Fitting a small helical binder to FlaR

How do you hold on to a surface where positive charges sit right beside greasy side chains? That was the problem posed by this site on FlaR, a bacterial DNA topology modulation protein, where arginines surround exposed aromatic and aliphatic residues.

The target sequence was: MRRIVVIGIPGAGKSTFARKLGDQLDLPVHHLDRYFWNPGWKASSREVFNERLQELLKTDRWIVDGNYRRTIPLRLEYADTAILLDVPRRTAMRRVFKRIVTYRDGGRPDMAENCPERWFDRDFISYIWRYHRDVHPEVLEYLAEFESTGRTVVRLNGDRAAESWLATISGDRSAG

The starting design, an 80-residue minibinder, was: QDYDDDDEEDPEMNAEMLEQLRYFLAELQENMPSESEEMDELIAALESAIDNGDLEEVFDLLEENEDLFDDFLDGIMEAR

In silico complex, binder last:
């Protein structure tokens, strides 16, 4: 696997998982939030974002994580592997609150510098609260179509499953 | 079981999460487009759960009142 899409509810641990996977497979990791909130950007147009994303996706080796629902079909078009991370809504909410507390001044590894976690972004909280109702079923449909083309889908429910799966793919890839 | 191997959460982190929830509830009360007796009762119950340090009860209350909470979230988003 060389072109990997990581998808999941906010708080599922996608960024940590993607970094661990990238280290094990020697693949570059791209967090989509960095493409919108790069230092010095005031706003990103949808056109600029899509152009940057397509240029990335045309390369041979990448891991892309992020919560941009509308780009999922595009990312899956170029991927050979899709990984779905999931956790219960309560777990996701707890982790998002922990993240808000931990990174009040910014510095998240998966965000551009000077992009602090915003307290009580109501749209974001509502998005997480409704994710399993509104987003997750559509993601599952995309992944079913993706898998039907012979491509790999991995579904990981919780951190234990994610860590166990990472351990199964660890191998003789050290020594890069 | 979970990614966190420690059975007990960090007490300082839990206290800070509960304070964030208290602040969220205060914002809800200040920004409600209209108040209802049902919402007032929910907010009072949430404040009591926070005062008791009971994060699980907070999530229980929100899930037991999901339709009311969803309606409230929709109202707040429209007012913005």
């Amino acid at each position: 696997m060389r072109r990997i899409v990581v998808i999941g509810i906010p708080g599922a641990g996608k960024s940590t998982f993607a970094r661990k996977l990238g280290d094990q497979l020697d693949l570059p990791v791209h967090h989509l939030d960095r493409y919108f909130w790069n230092p010095g950007w005031k706003a990103s147009s949808r056109e600029v974002f899509n152009e940057r994303l397509q240029e990335l996706l045309k390369t041979d080796r990448w891991i892309v994580d992020g919560n941009y629902r509308r780009t999922i079909p595009l990312r899956l078009e170029y991927a050979d592997t899709a990984i779905l991370l999931d956790v219960p809504r309560r777990t996701a909410m707890r982790r998002v609150f922990k993240r808000i507390v931990t990174y009040r001044d910014g510095g998240r590894p998966d965000m551009a510098e000077n992009c602090p976690e915003r307290w009580f972004d109501r749209d974001f909280i509502s998005y997480i609260w409704r994710y399993h109702r509104d987003v997750h079923p559509e993601v599952l449909e995309y992944l079913a179509e993706f898998e039907s083309t012979g491509r790999t889908v991995v579904r990981l429910n919780g951190d234990r499953a994610a860590e166990s799966w990472l351990a199964t793919i660890s191998g003789d890839r050290s020594a890069g | 079981q979970d990614y966190d191997d420690d059975d007990e959460e960090d007490p300082e982190m839990n206290a800070e999460m509960l304070e964030q929830l208290r602040y969220f509830l205060a914002e809800l009360q200040e920004n409600m487009p209209s108040e209802s007796e049902e919402m007032d009762e929910l907010i009072a119950a949430l404040e009591s759960a926070i005062d008791n340090g009971d994060l699980e009860e907070v999530f229980d209350l929100l899930e037991e009142n999901e339709d009311l909470f969803d309606d409230f979230l929709d109202g707040i988003m429209e007012a913005r």

Every structure and verdict here came from computation, and no affinity was measured. A script chose the swaps, and each candidate was built on the best design so far, the baseline.

The first candidate carried D2->G, L21->F, F24->Y and I76->L, and its predicted affinity came out ahead of the starting design's. In helix 1, Y24 kept the contact with target F120, while F21 lost the leucine's contact with target F97. In helix 4, L76 added a backbone hydrogen bond to target R122, and G2, in the opening loop, made no lasting contact. The new bond may have helped, but no swap was isolated. All four entered the baseline.

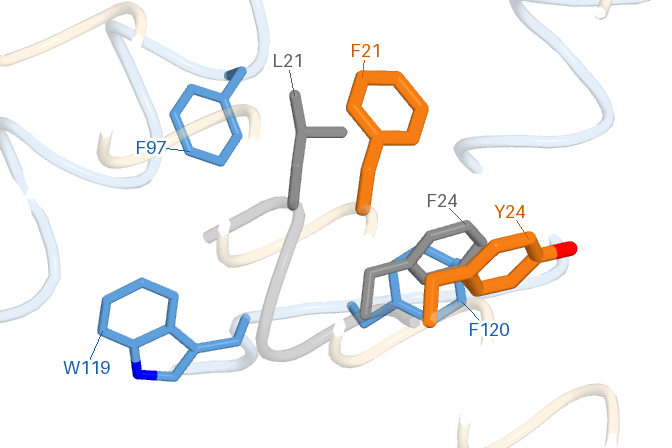
F24->Y and L21->F near target F97, W119 and F120, with old side chains gray, new ones orange and target residues blue. Dashes in these pictures mark polar contacts in a single prediction; the text follows the consensus of the predictions, so the two can differ.

With D5->E, the next candidate was probably about as good a binder as the baseline. This loop position went from no lasting contact to merely brushing target D159. A slightly longer acid at the fringe apparently mattered little, and D5 stayed.

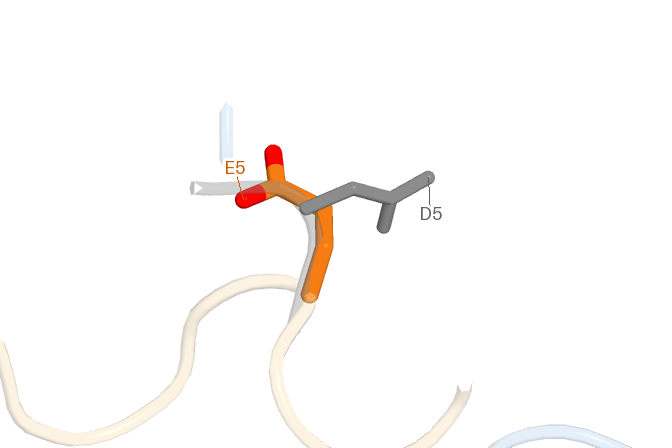
D5->E, with the old binder laid onto the new pose and no target residue close enough to draw.

Then F59->Y, E66->T, L73->T and L76->D modified the binder, and its predicted affinity fell sharply. No reliable pose emerged, so we can reason only from what was replaced. F59, in helix 3, had nestled among target R90, M93, R94 and W129. In helix 4, E66 had paired with target R89, and the leucines had rested against target R130 and R122. Making greasy positions polar while removing a salt bridge plausibly cost too much.

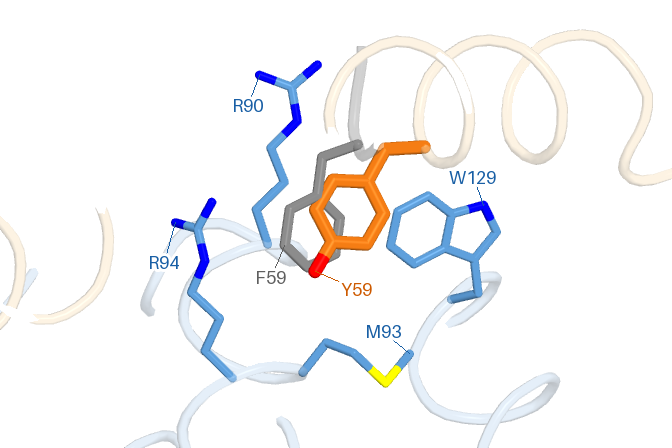
F59->Y with target R90, M93, R94 and W129.

The form with E9->H, E56->S, F69->L and D70->G was predicted to perform worse than the baseline. Loop position 9 made no lasting contact either way. But S56, in helix 3, lost the salt bridges to target R90 and R94. In helix 4, L69 lost hold of target W129, and G70 gave up the bridges to target R130 and R133. These losses together probably explained the decline.

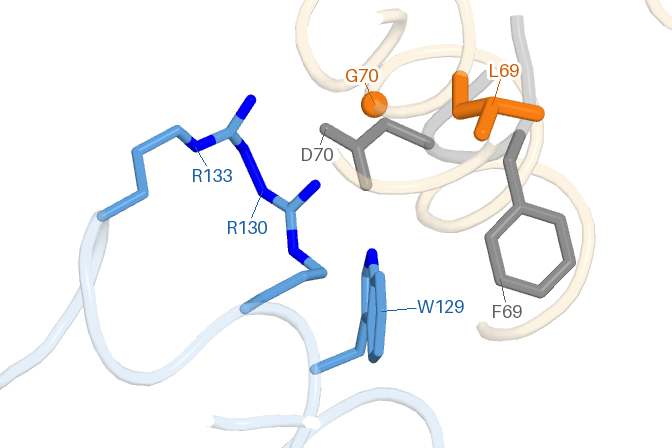
D70->G and F69->L with target W129, R130 and R133.

For Q20->I, E63->K and L73->R, computed affinity came out far behind the baseline's, and the complex could not be modelled reliably. Q20, in helix 1, had lain against target F97 and W119. E63, in helix 3, had paired with target R89 and R90, and L73 had touched target R130. Two new positive charges facing arginines suggested repulsion.

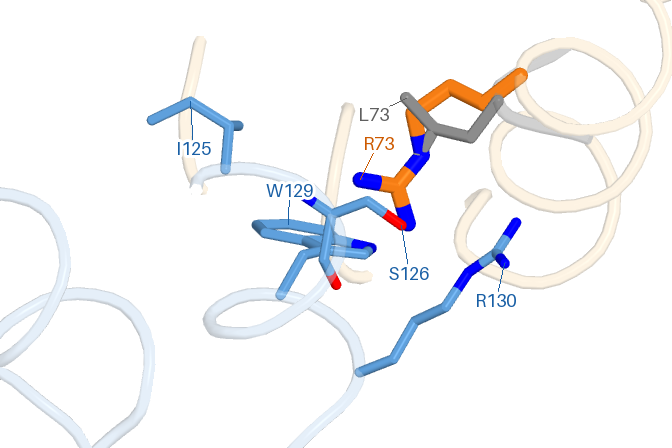
L73->R, laid onto the earlier design's pose, with target I125, S126, W129 and R130.

The candidate with Y3->Q, D60->W and D74->Q was probably a much weaker binder than the baseline. It yielded no trustworthy pose. Y3, in the loop, had held no lasting contact, whereas D60 in helix 3 and D74 in helix 4 had paired with target R90 and R130. Losing those acids was the likelier cause.

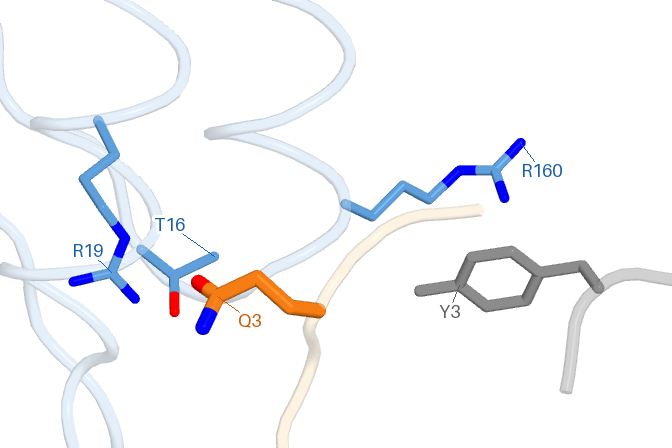
Y3->Q, laid onto the earlier design's pose, with target T16, R19 and R160.

Next came E16->M, F69->M and M77->V, and predicted affinity rose over the baseline's. In helix 1, M16 gave up a salt bridge to target R104 but spread across target F97, V101 and W119, a greasy patch that should suit a flexible, nonpolar chain. M69 kept contact with target W129. In helix 4, V77 settled against target R122, where the methionine had only grazed target D123 and S126. The three went into the baseline together, their separate contributions unknown.

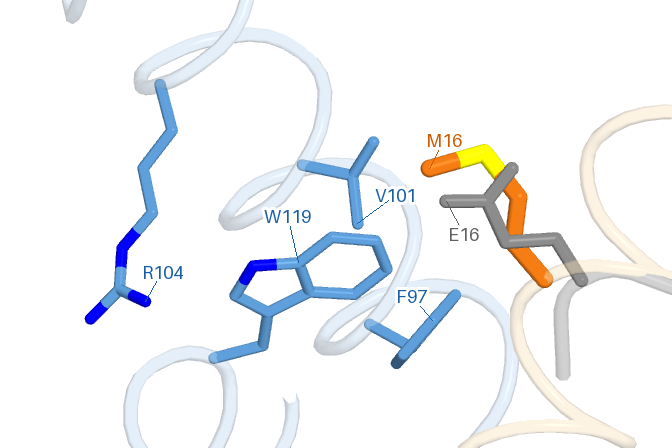
E16->M with target F97, V101, R104 and W119.

The form carrying D5->H, M17->L, D60->Q and E66->Y was expected to perform far worse than the baseline. No dependable pose was found. D5 had been idle, but M17, in helix 1, had lain along target M93, R94 and F97, and D60 and E66 had paired with target R90 and R89. Branched leucine may have fitted poorly, though the missing charges could equally explain the result.

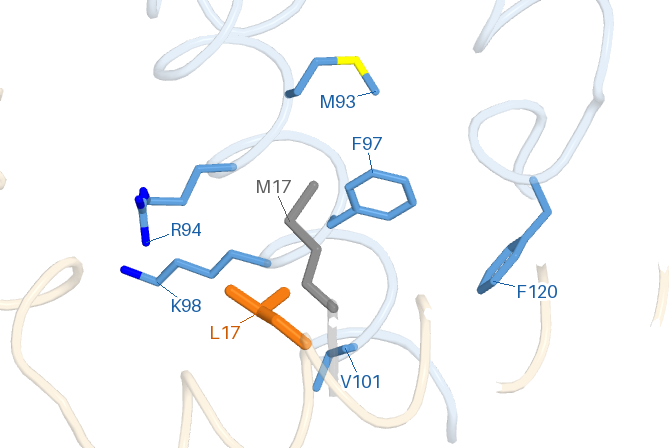
M17->L with target M93, R94, F97, K98, V101 and F120.

With N14->L, M16->E, Y24->F and E63->D, modelled affinity came out behind the baseline's. The pose shifted, and L14, in helix 1, lost a hydrogen bond to target R94. E16 regained the bridge to target R104 but left target F97 and W119. F24 still lay against the target, yet had no hydroxyl to offer the backbone of target F120, to which Y24 had by now been hydrogen bonding. The shorter D63 kept its bridge to target R90 while losing target R89 and W129. Any of these could have contributed.

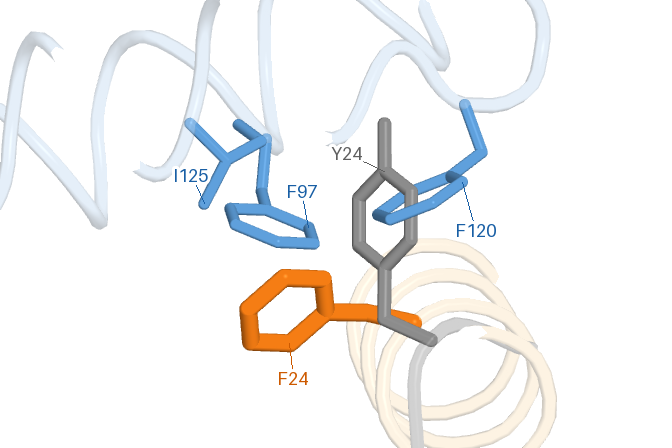
Y24->F, with the old binder laid onto the new pose, and target F97, F120 and I125.

The candidate combining Q20->E, L55->M, E56->A and E63->Y was probably far weaker than the baseline. E20 found salt bridges to target R104 and R118, but lost a hydrogen bond to the backbone of target P116 and came near the like-charged target D121. In helix 3, M55 left target R94, while A56 and Y63 forfeited the bridges to target R89, R90 and R94. New ion pairs elsewhere apparently did not compensate.

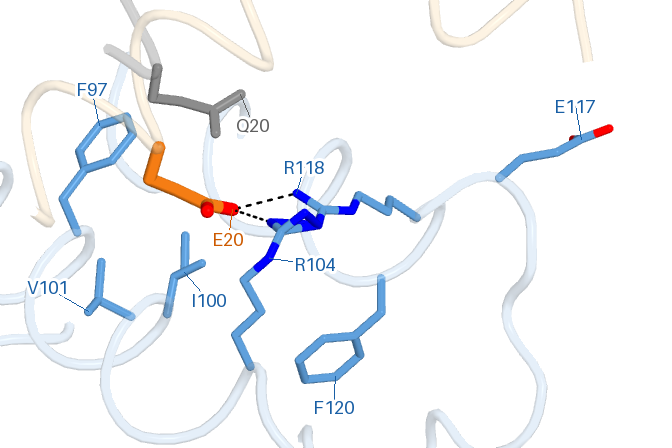
Q20->E with target F97, I100, V101, R104, E117, R118 and F120.

Through Q1->R, Y3->E and F59->L the binder changed again, and predicted affinity dropped far below the baseline's. The pose moved. R1 lost faint contacts, and E3 lost those that Y3 had made in this baseline with target T16, F17 and D159. L59 touched only target R90, leaving target M93, R94 and W129. Leucine perhaps could not fill the ring's space, although the loop swaps clouded that reading.

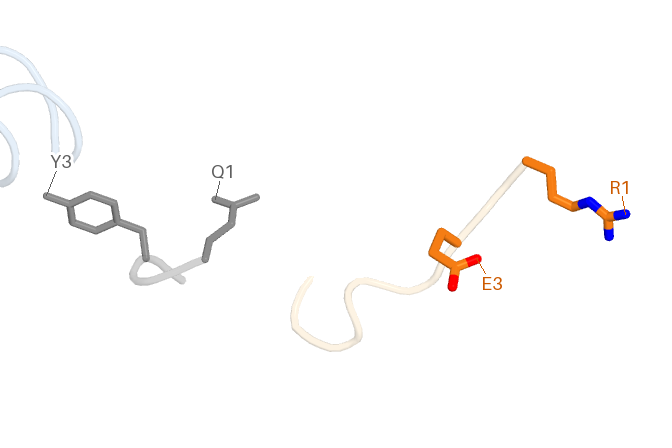
Y3->E and Q1->R, with the old binder laid onto the new pose and no target residue close enough to draw.

The form with Q20->R, E27->D, F59->D and D74->A was computed to perform far worse than the baseline. In a shifted pose, R20 still touched target F97 but lost the bond to target P116. D27, in helix 1, kept its bridge to target R122, while A74 lost the one to target R130. D59 gained a bridge to target R94 but abandoned target M93 and W129, suggesting that charge was a poor substitute for nonpolar bulk there.

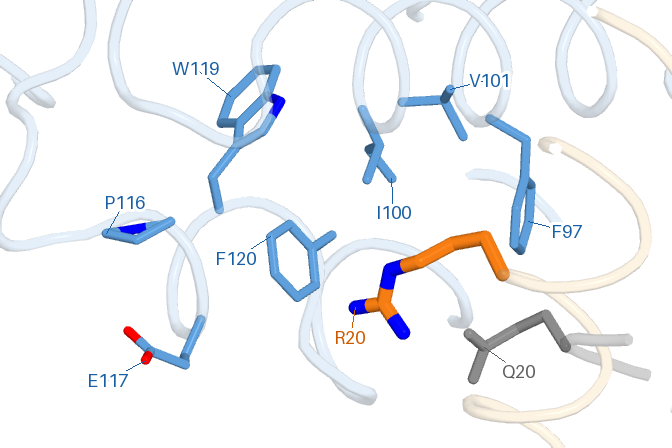
Q20->R with target F97, I100, V101, P116, E117, W119 and F120.

For E56->I, F59->Y and L62->F, all in helix 3, predicted affinity came out far behind the baseline's. I56 could not pair with target R90 or R94, though F62 preserved the contact with target W129. Y59 retained only target R90. Tyrosine differs from phenylalanine by just a hydroxyl, so this spot may not tolerate a polar tip, but the swap never appeared alone.

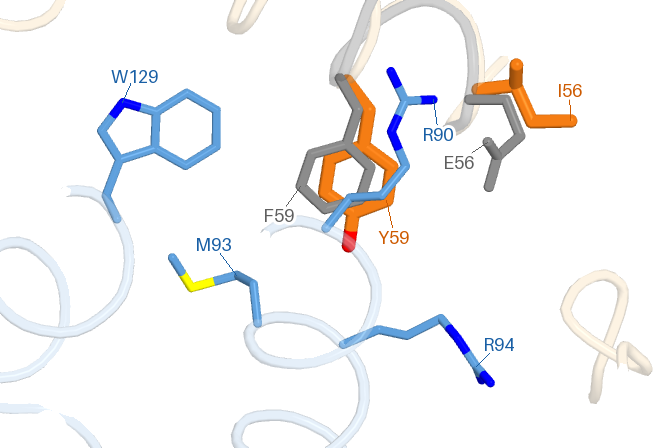
F59->Y and E56->I with target R90, M93, R94 and W129.

The candidate with R80->Q was probably a stronger binder than the baseline. At the binder's tail end, arginine had lain against target R122, positive beside positive. Neutral glutamine kept that contact and added a hydrogen bond to target D123. Elsewhere, E63 drew against target R89 and N14 lost its bond to target R94. This swap stood alone, so it earned the credit, plausibly by easing repulsion and adding a bond. Q80 joined the baseline.

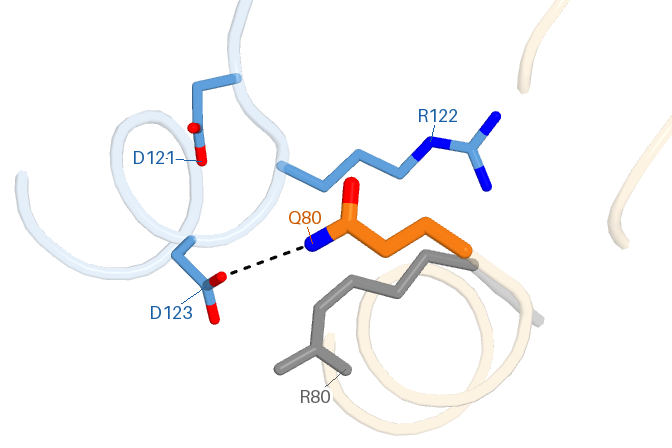
R80->Q with target D121, R122 and D123.

Then G2->D restored the original loop residue, and predicted affinity held roughly steady. Glycine and aspartate alike only skimmed target R160, which suggested that this position contributed little. The baseline kept G2.

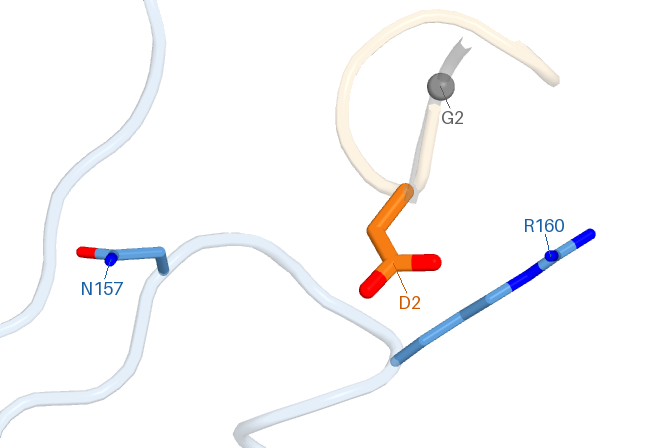
G2->D with target N157 and R160.

The form with N14->S, E27->T, L55->I and E56->R was predicted to perform far worse than the baseline. Positions 14 and 55 lost only slight contacts with target R94. T27, however, gave up the bridge to target R122, and R56 replaced the bridges to target R90 and R94 with a like charge. The electrostatic changes were the likeliest cause.

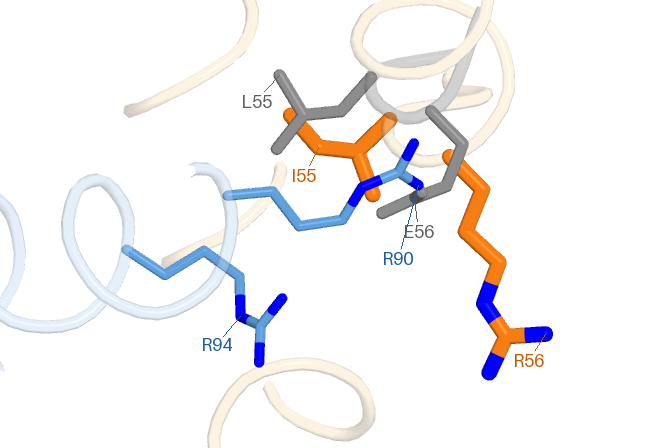
E56->R and L55->I with target R90 and R94.

The best design overall therefore carried D2->G, E16->M, L21->F, F24->Y, F69->M, I76->L, M77->V and R80->Q. It was predicted to bind far better than the start, with a confidently modelled interface.

Its sequence was: QGYDDDDEEDPEMNAMMLEQFRYYLAELQENMPSESEEMDELIAALESAIDNGDLEEVFDLLEENEDLMDDFLDGLVEAQ

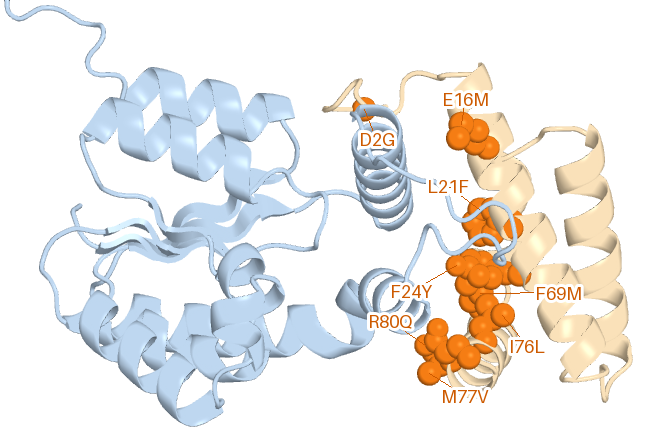
The whole final complex, with the target pale blue, the binder pale orange and side chains that differ from the start as orange spheres.

So what did this target want? The predictions favored nonpolar side chains over its greasy patches: binder M13, M16 and M17 around target F97, and F59, L62, M69 and L73 around target W129. They favored acids facing its arginines, with E56, D60, E63 and E66 at target R89, R90 and R94, D70 and D74 at target R130, and E27 at target R122. Neutral hydrogen bonders suited the edges, namely Y24 at the backbone of target F120 and Q80 at target D123.

Most swaps came in groups, so the evidence for any one position was usually indirect. Still, the predictions argued against replacing F59, stripping the acids from helices 3 and 4, or setting positive charges against the target's arginines.